Designing a minibinder against a Trm112 family protein

How does a small helical protein cover a greasy patch while satisfying the polar groups in and around it? This site on a Trm112 family protein from Acidobacteriota poses that problem: its helices and loops mix nonpolar side chains with exposed backbone and scattered charges. Every structure here is predicted, and each binding outcome is computed from the modelled interface rather than measured.

Target sequence: MSRKRSSAMAVDPKLLEILVCPVDKTPLEVIDLPPAIRESLVDRYREQFKDEEPVVEIGLLSPAGRVYPVVSDIPVMLVDEALTLEDIQSATP

Starting binder, 78 residues: SQENIAIALALYIINTLAINPGSEEFGELKAELKDFVKKNGIKIDPEEMAKETKKRFPKIPDEILEEAVEVLKEILEQ

The predicted pose of the binder on its target:
């Protein structure tokens, strides 16, 4: 049985219900990000989030393979900032 | 937090404006967001939200961000 961890509670569940992929309006699935991807995203956003270290644990995966990172509880719903499922799979041991 | 929710909504609006401006899908999005904001009692200052969004995502064009602020004001007036 696959359960959402308590970290998924950091993104408002009601917000998650209304978000879809902005490109093709397909539903999104919460996934855990591999440690290497988490570290890369922390590095990417650290300068922009100077008040506190960004926290990256999960992403929102579309069926087309776009992954929108969740950075400090903010779903980054920007296509230009999205990762691909291939990126995630390449970083997974 | 309500600030993080507001930033997330702003990004969602901005990306929709960038991809498909003036679409009927944008009208549907606004209706869904108005309902979400009303149901959840979201109270955000749109000008402060814009400031925080630009700080975290500085590549967003100011023109698009200003449009997103106006949409968010409309959504919050409910």
């Amino acid at each position: 049985m696959s359960r959402k961890r308590s970290s998924a509670m950091a993104v408002d569940p009601k917000l998650l219900e209304i978000l879809v992929c902005p490109v093709d309006k397909t539903p999104l699935e919460v996934i855990d990000l591999p440690p290497a991807i988490r570290e890369s995203l922390v590095d990417r956003y650290r300068e922009q989030f100077k008040d506190e270290e960004p926290v990256v644990e999960i992403g929102l995966l579309s069926p087309a393979g776009r992954v929108y990172p969740v950075v400090s509880d903010i779903p980054v719903m920007l296509v230009d900032e999205a990762l691909t499922l291939e990126d995630i799979q390449s970083a997974t041991p | 937090s309500q600030e993080n929710i507001a930033i997330a909504l702003a990004l969602y609006i901005i990306n929709t404006l960038a991809i498909n401006p003036g679409s009927e899908e944008f009208g549907e999005l606004k209706a869904e967001l108005k309902d979400f904001v009303k149901k959840n009692g979201i109270k955000i200052d749109p000008e402060e939200m814009a400031k925080e969004t630009k700080k975290r995502f500085p590549k967003i064009p100011d023109e698009i961000l200003e449009e997103a602020v106006e949409v968010l004001k409309e959504i919050l007036e409910q």

Each variant is made from, and compared with, the best design so far, called the incumbent. Target residues are always marked as such; all others belong to the binder.

1. K55 in helix 3 forms a salt bridge with target D51, and P58 in the following loop rests on target Q48. Can K55->E/P58->D out-bind the starting design? Prediction: No, it ties. Both new residues only graze target Q48, and the salt bridge disappears, as does a backbone hydrogen bond between R56 and target Q48. These polar links seem to contribute little. The starting design stays.

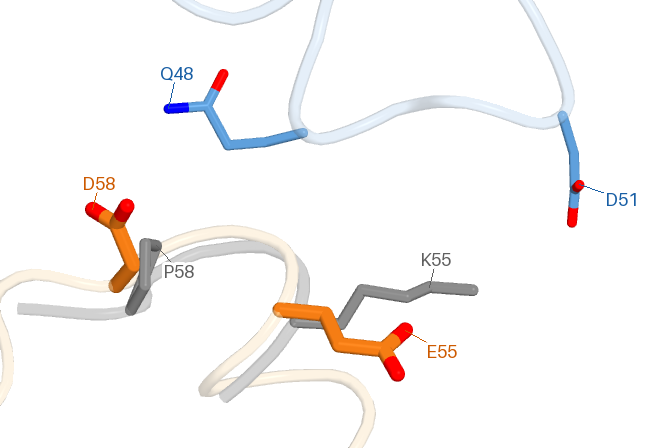
K55->E/P58->D near target Q48 and D51, with old side chains gray, new ones orange and target residues blue. Each close-up shows one of several predicted models, with close polar atoms joined by dashes; the description keeps to bonds found in a majority of the models.

2. In helix 1, N4 hydrogen-bonds to the backbone of target S72 and touches target I74, I5 meets target D12, and L11 lies against target V76 and L78. What is the verdict on N4->I/I5->K/L11->Y? Prediction: Detrimental. The variant cannot be placed reliably on the target, so there are no contacts to interpret. A lost hydrogen bond or crowding by tyrosine could be responsible.

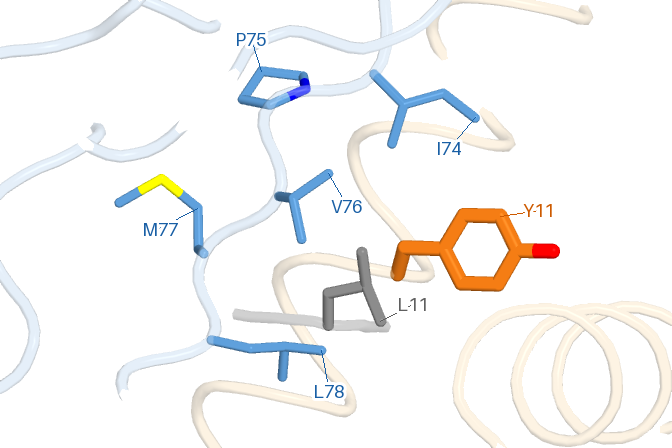
L11->Y, overlaid on the earlier design's pose, beside target V76, M77 and L78.

3. Also in helix 1, A8 sits on target P75, while N15 touches target P22, M77 and L78 and hydrogen-bonds to the backbone of target V79. What is the net effect of A8->F/N15->I? Prediction: A large net loss in binding. The modelled arrangement is again uncertain. Both swaps add nonpolar bulk facing the target, which may stop the helix from seating.

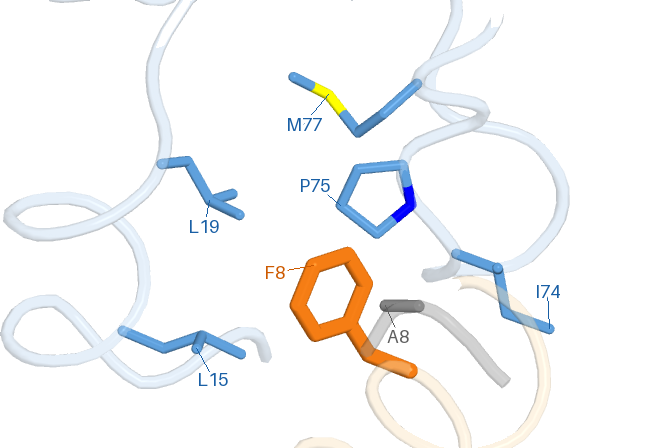
A8->F among target L15, L19, P75 and M77.

4. A10 in helix 1 has no stable contact with the target, and I19 just brushes target P22. Can A10->G/I19->Q be adopted without losing binding? Prediction: Yes, binding should improve. G10 stays out of contact, Q19 lightly meets target P22, V23 and V79, and the K55 salt bridge is lost. Glutamine may suit a partly exposed rim better than isoleucine, though the contacts do not clearly explain the gain. Both swaps carry forward.

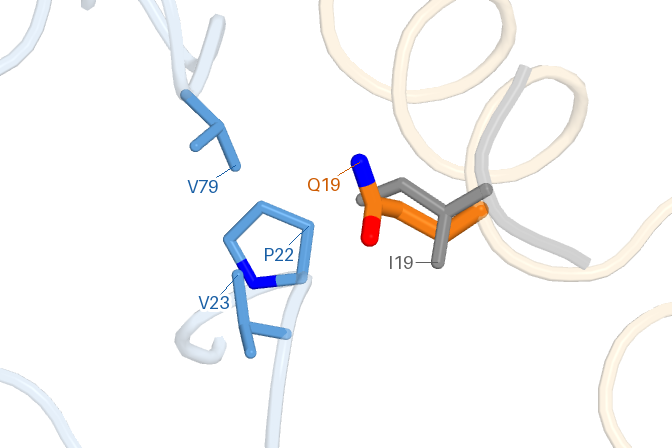
I19->Q beside target P22, V23 and V79.

5. Loop residue N20 grazes target K25, while R56 in helix 3 leans on target F49 and has a backbone hydrogen bond with target Q48. Is binding up, down or flat after N20->E/R56->Q? Prediction: Down. E20 finds no lasting partner. Q56 keeps both of arginine's contacts, but neighbouring F57 loses target Y45, which suggests a looser fit around the target's aromatic rings.

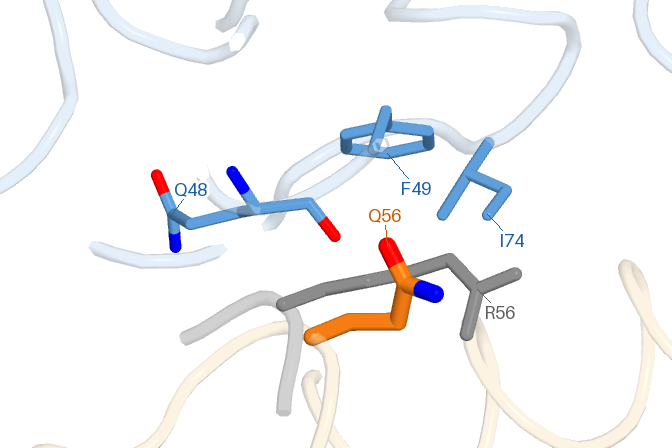
R56->Q beside target Q48, F49 and I74.

6. N4 contacts target S72 and I74. Y12, midway along helix 1, lies against target L19 and M77 and hydrogen-bonds to the backbone of target I18 and V20. Can N4->D/Y12->R out-bind the incumbent? Prediction: No, it falls short. D4 loses its hydrogen bond and brings a negative charge close to target D73, while R12 retains only the bond to target I18. Repulsion and lost ring packing are both plausible costs.

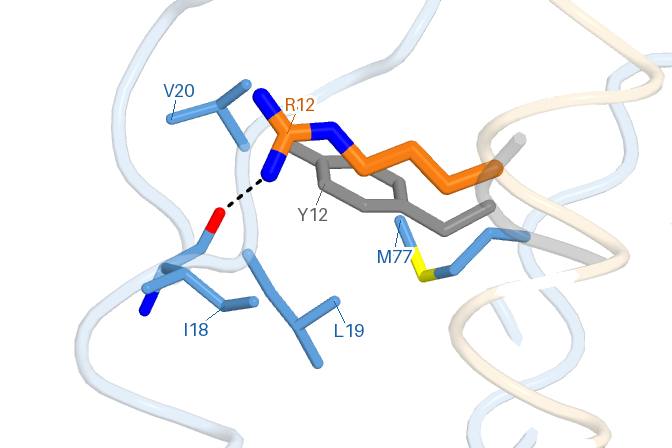
Y12->R among target I18, L19, V20 and M77.

7. Y12 bonds to the target backbone, E25 in helix 2 forms a salt bridge with target K25, and R56 rests on target F49. What is the verdict on Y12->F/E25->P/R56->E? Prediction: Detrimental. F12 packs against target L19, V20 and M77 but has no hydroxyl for hydrogen bonding. P25 trades the salt bridge for a backbone hydrogen bond, and E56 only skims target Q48, F49 and K50. Any of these changes could matter.

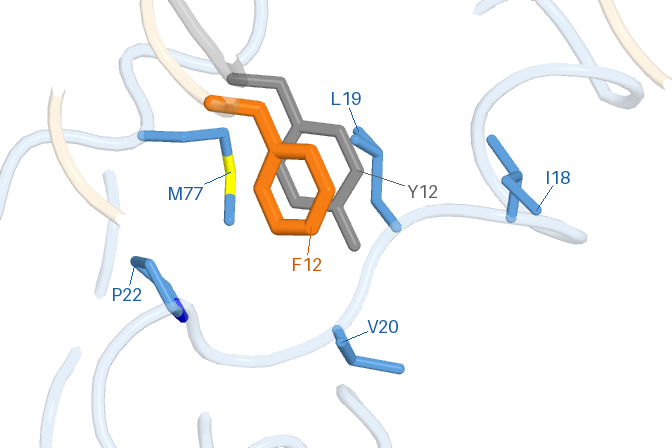
Y12->F among target I18, L19, V20 and M77.

8. N15 contacts target P22, M77, L78 and V79, whereas E32 in helix 2 and L72 in helix 4 have no consistent target partners. What is the net effect of N15->G/E32->K/L72->F? Prediction: A net gain in binding. G15 makes only faint contact, K32 brushes target I18, and F72 stays clear. Nearby, Y12 gains packing against target I18, I14 against target L78, and Q19 against target P22. Removing a side chain may let helix 1 settle closer, although no swap is tested alone. All three join the incumbent.

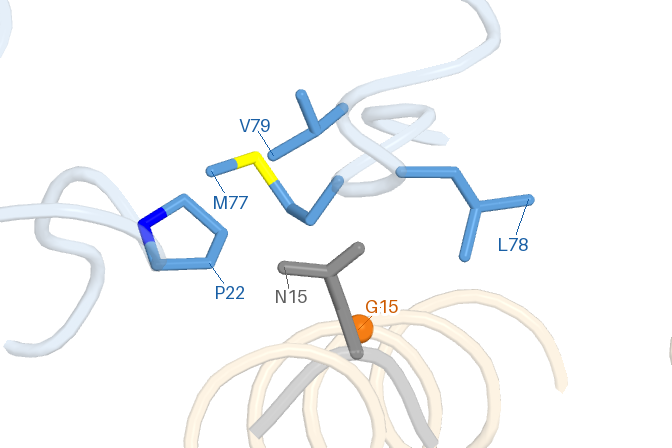
N15->G facing target P22, M77, L78 and V79.

9. A18, near the end of helix 1, makes no lasting target contact. Can A18->Q be adopted without losing binding? Prediction: Yes, binding should improve. Q18 just reaches target L78. A longer polar side chain might cover the edge of that leucine while staying hydrated, but so light a touch is a thin explanation. The swap is kept.

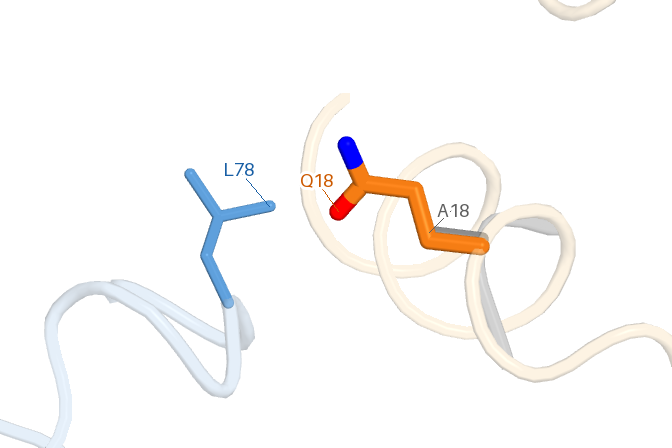
A18->Q beside target L78.

10. A8 now sits in light contact with target L15, I74 and P75. Is binding up, down or flat after A8->G? Prediction: Flat. G8 still brushes target I74 and P75, so the alanine methyl appears to add little. The incumbent keeps A8.

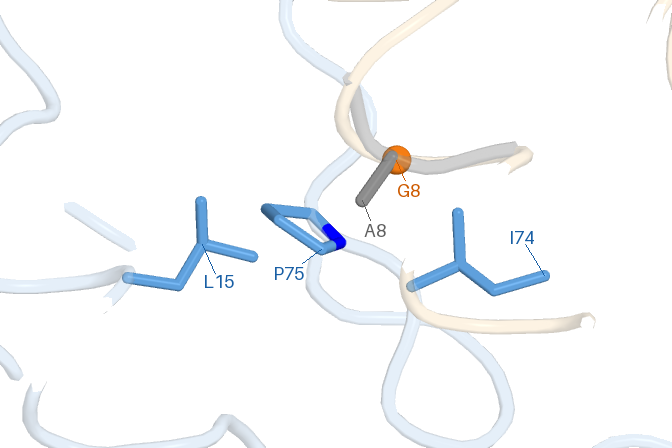
A8->G near target L15, I74 and P75.

11. Q19, at the end of helix 1, rests against target P22 and V23. Can Q19->W out-bind the incumbent? Prediction: No, it falls short. W19 lies on target V23 and V79 but gives up target P22. The rigid indole may fit this rim less well than a slender, flexible glutamine.

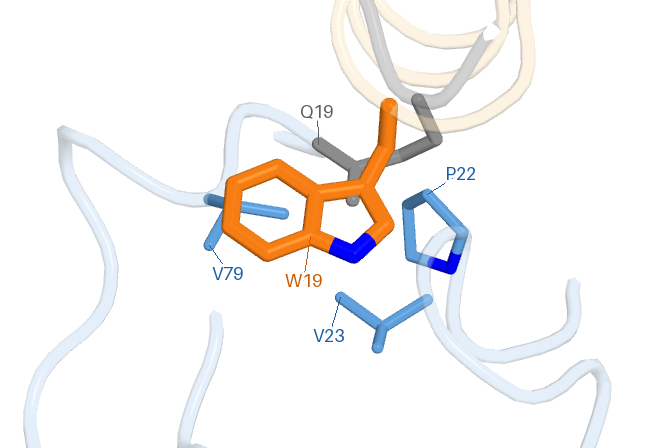
Q19->W beside target P22, V23 and V79.

12. A8 grazes target L15, I74 and P75, Y12 contacts target I18, L19, V20 and M77, and F36 in helix 2 covers target K14, L15 and I18. What is the verdict on A8->L/Y12->E/F36->L? Prediction: Strongly detrimental. L8 presses on target L15 and P75, but E12 loses target M77 and the bond to target I18, and L36 loses target K14. A carboxylate in nonpolar surroundings is probably costly, though the other swaps may share the blame.

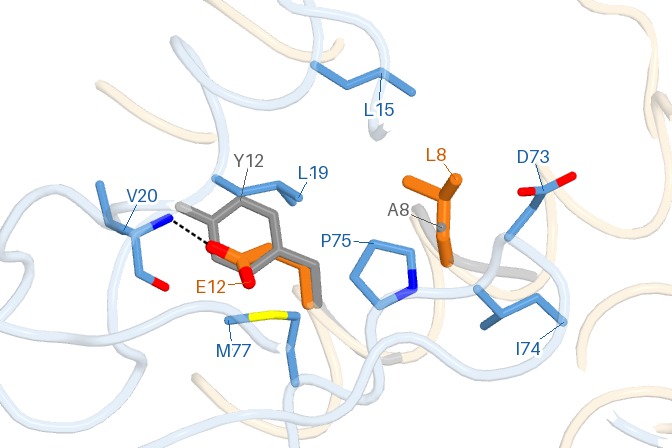
Y12->E and A8->L near target L15, L19, V20, P75 and M77.

13. N4 bonds to the backbone of target S72, and G15 lightly meets target P22, M77 and L78. What is the net effect of N4->L/G15->W? Prediction: A large net loss in binding. L4 still touches target I74 but cannot make the side-chain hydrogen bond. W15 spreads over target P22, V23, L78 and V79, while Y12 loses its bond to target I18, I14 leaves target L78, and Q19 leaves target P22. The ring may be propping the helix away.

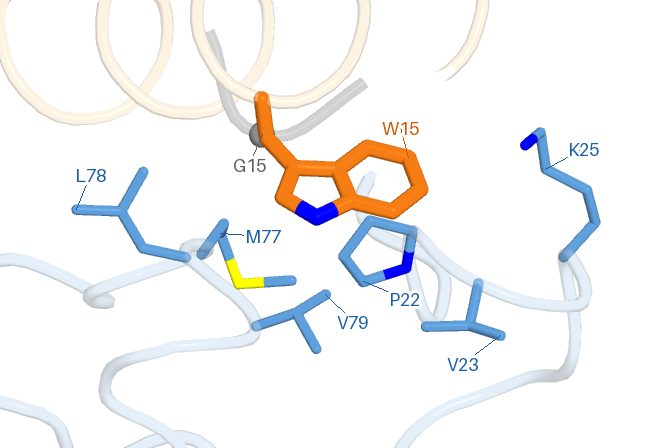
G15->W against target P22, V23, L78 and V79.

14. Y12 lies on target L19 and M77, E25 pairs with target K25, and loop residue F57 nestles against target Y45, F49 and V76. Can Y12->R/E25->K/F57->W be adopted without losing binding? Prediction: No, binding likely drops sharply. R12 keeps its packing but loses the bond to target I18, and the new lysine faces a like charge in target K25. W57 leaves the aromatic pair, contacting target V76, L78 and E81. Disturbing three regions at once may explain the size of the drop.

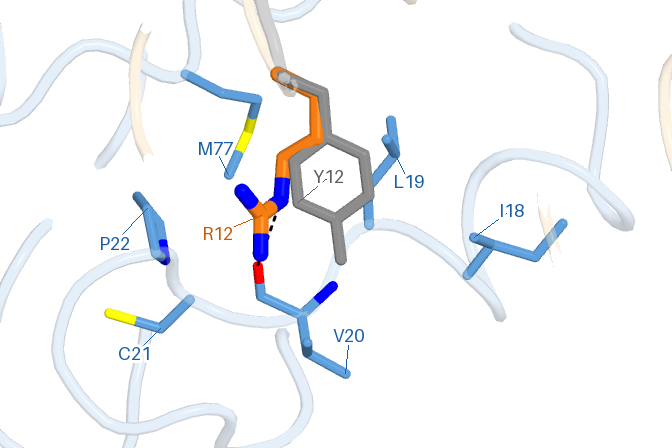
Y12->R among target L19, V20, P22 and M77.

15. A8 has only glancing contacts with target L15, I74 and P75. Is binding up, down or flat after A8->F? Prediction: Down. F8 packs against target L15, L19 and P75, so more contact does not guarantee a better fit. Since glycine ties here and leucine appears in a losing variant, the space probably suits a small residue.

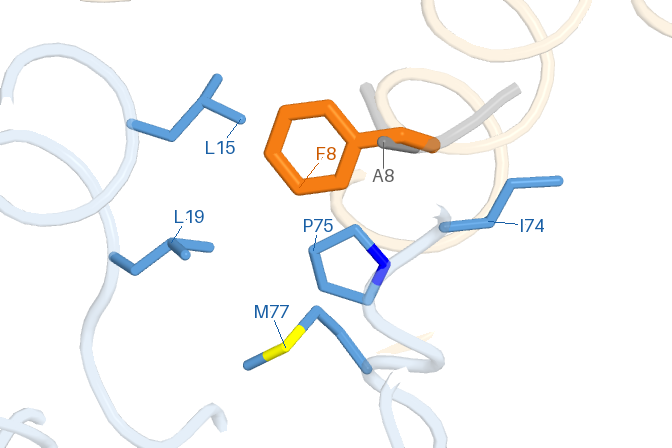
A8->F against target L15, L19 and P75.

16. F26 in helix 2 has no persistent contact with the target. Can F26->I out-bind the incumbent? Prediction: Yes, it can. I26 also stays off the interface, so contacts do not explain the gain; the binder's internal packing may change. This variant becomes the incumbent.

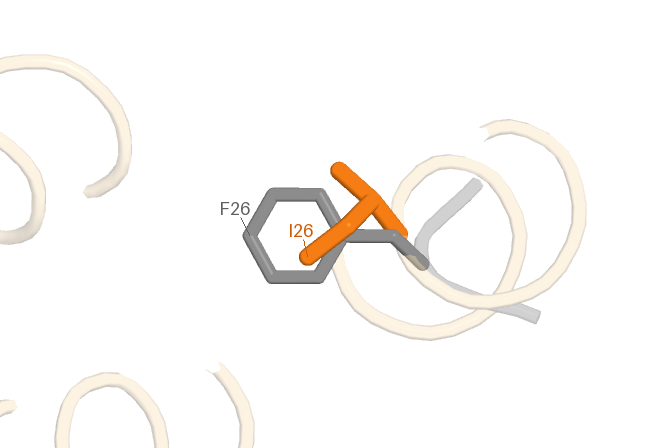
F26->I, with no target residue close enough to draw.

17. G15 sits lightly against target P22, M77 and L78. What is the verdict on G15->Y? Prediction: Strongly detrimental. Y15 packs against those residues and target V23, Y68 and V79, and even hydrogen-bonds to target Y68. However, L11 loses target V76, Y12 its bond to target I18, and I14 its hold on target L78. This single swap supports the inference that bulk here displaces the rest of helix 1.

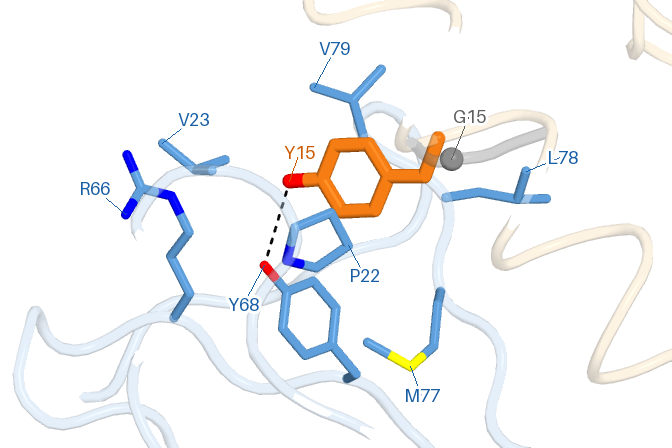
G15->Y among target P22, V23, Y68, M77, L78 and V79.

18. R56 lies against target F49. What is the net effect of R56->S? Prediction: A large net loss in binding. S56 still touches target F49, and Q19 and N20 gain contacts with target V79 and P22, respectively, so the contacts leave the loss unexplained. Arginine's long, cationic side chain may suit the aromatic ring in a way serine cannot.

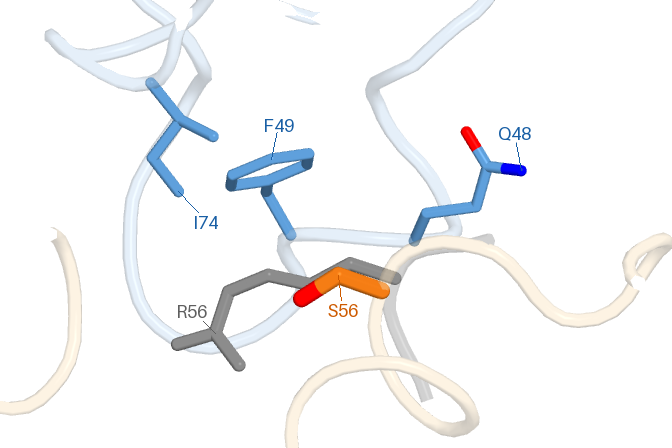
R56->S beside target Q48, F49 and I74.

19. E25 forms its salt bridge with target K25, and R56 leans on target F49. Can E25->R/R56->M be adopted without losing binding? Prediction: No, binding likely drops. R25 scarcely meets target K25, although E28 takes over the salt bridge. M56 keeps target F49 and adds a backbone hydrogen bond with target Q48, but L11, P58 and I60 each lose packing. Charge reversal, removal of arginine at 56, or both may unsettle the interface.

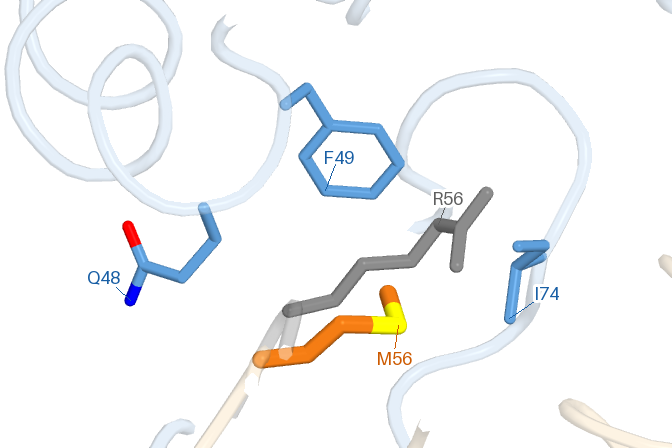
R56->M beside target Q48, F49 and I74.

The best design is variant 16, which carries A10->G/N15->G/A18->Q/I19->Q/F26->I/E32->K/L72->F. It is predicted to bind far better than the start, and its interface is modelled with confidence.

Final binder: SQENIAIALGLYIIGTLQQNPGSEEIGELKAKLKDFVKKNGIKIDPEEMAKETKKRFPKIPDEILEEAVEVFKEILEQ

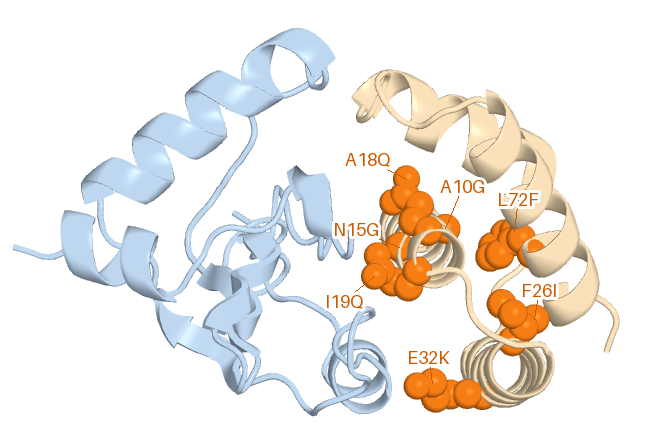
The whole final complex, with the target pale blue, the binder pale orange and side chains that differ from the start as orange spheres.

What does this target want from a binder? The predictions favor a first helix that lies close against its loops, with nonpolar I7, L11 and I14 covering target I74, V76 and L78. N4 and Y12 combine packing with hydrogen bonds to the target backbone; every variant replacing either fares worse, though always alongside other swaps. Position 8 does best with alanine or glycine, position 15 with glycine, and rim positions 18 and 19 with glutamine.

Around that helix, the favored design places F36 on target K14, L15 and I18, K32 on target I18, acidic E25 opposite target K25, and I60 on target L78. Arginine at 56 and phenylalanine at 57 meet the aromatic patch around target F49, and isoleucine is preferred to phenylalanine at 26, away from the interface. The predictions argue against large rings at 8, 15 or 19 and against replacing R56. More tentatively, they disfavor a charge at 12, an acid near target D73 and a positive residue at 25.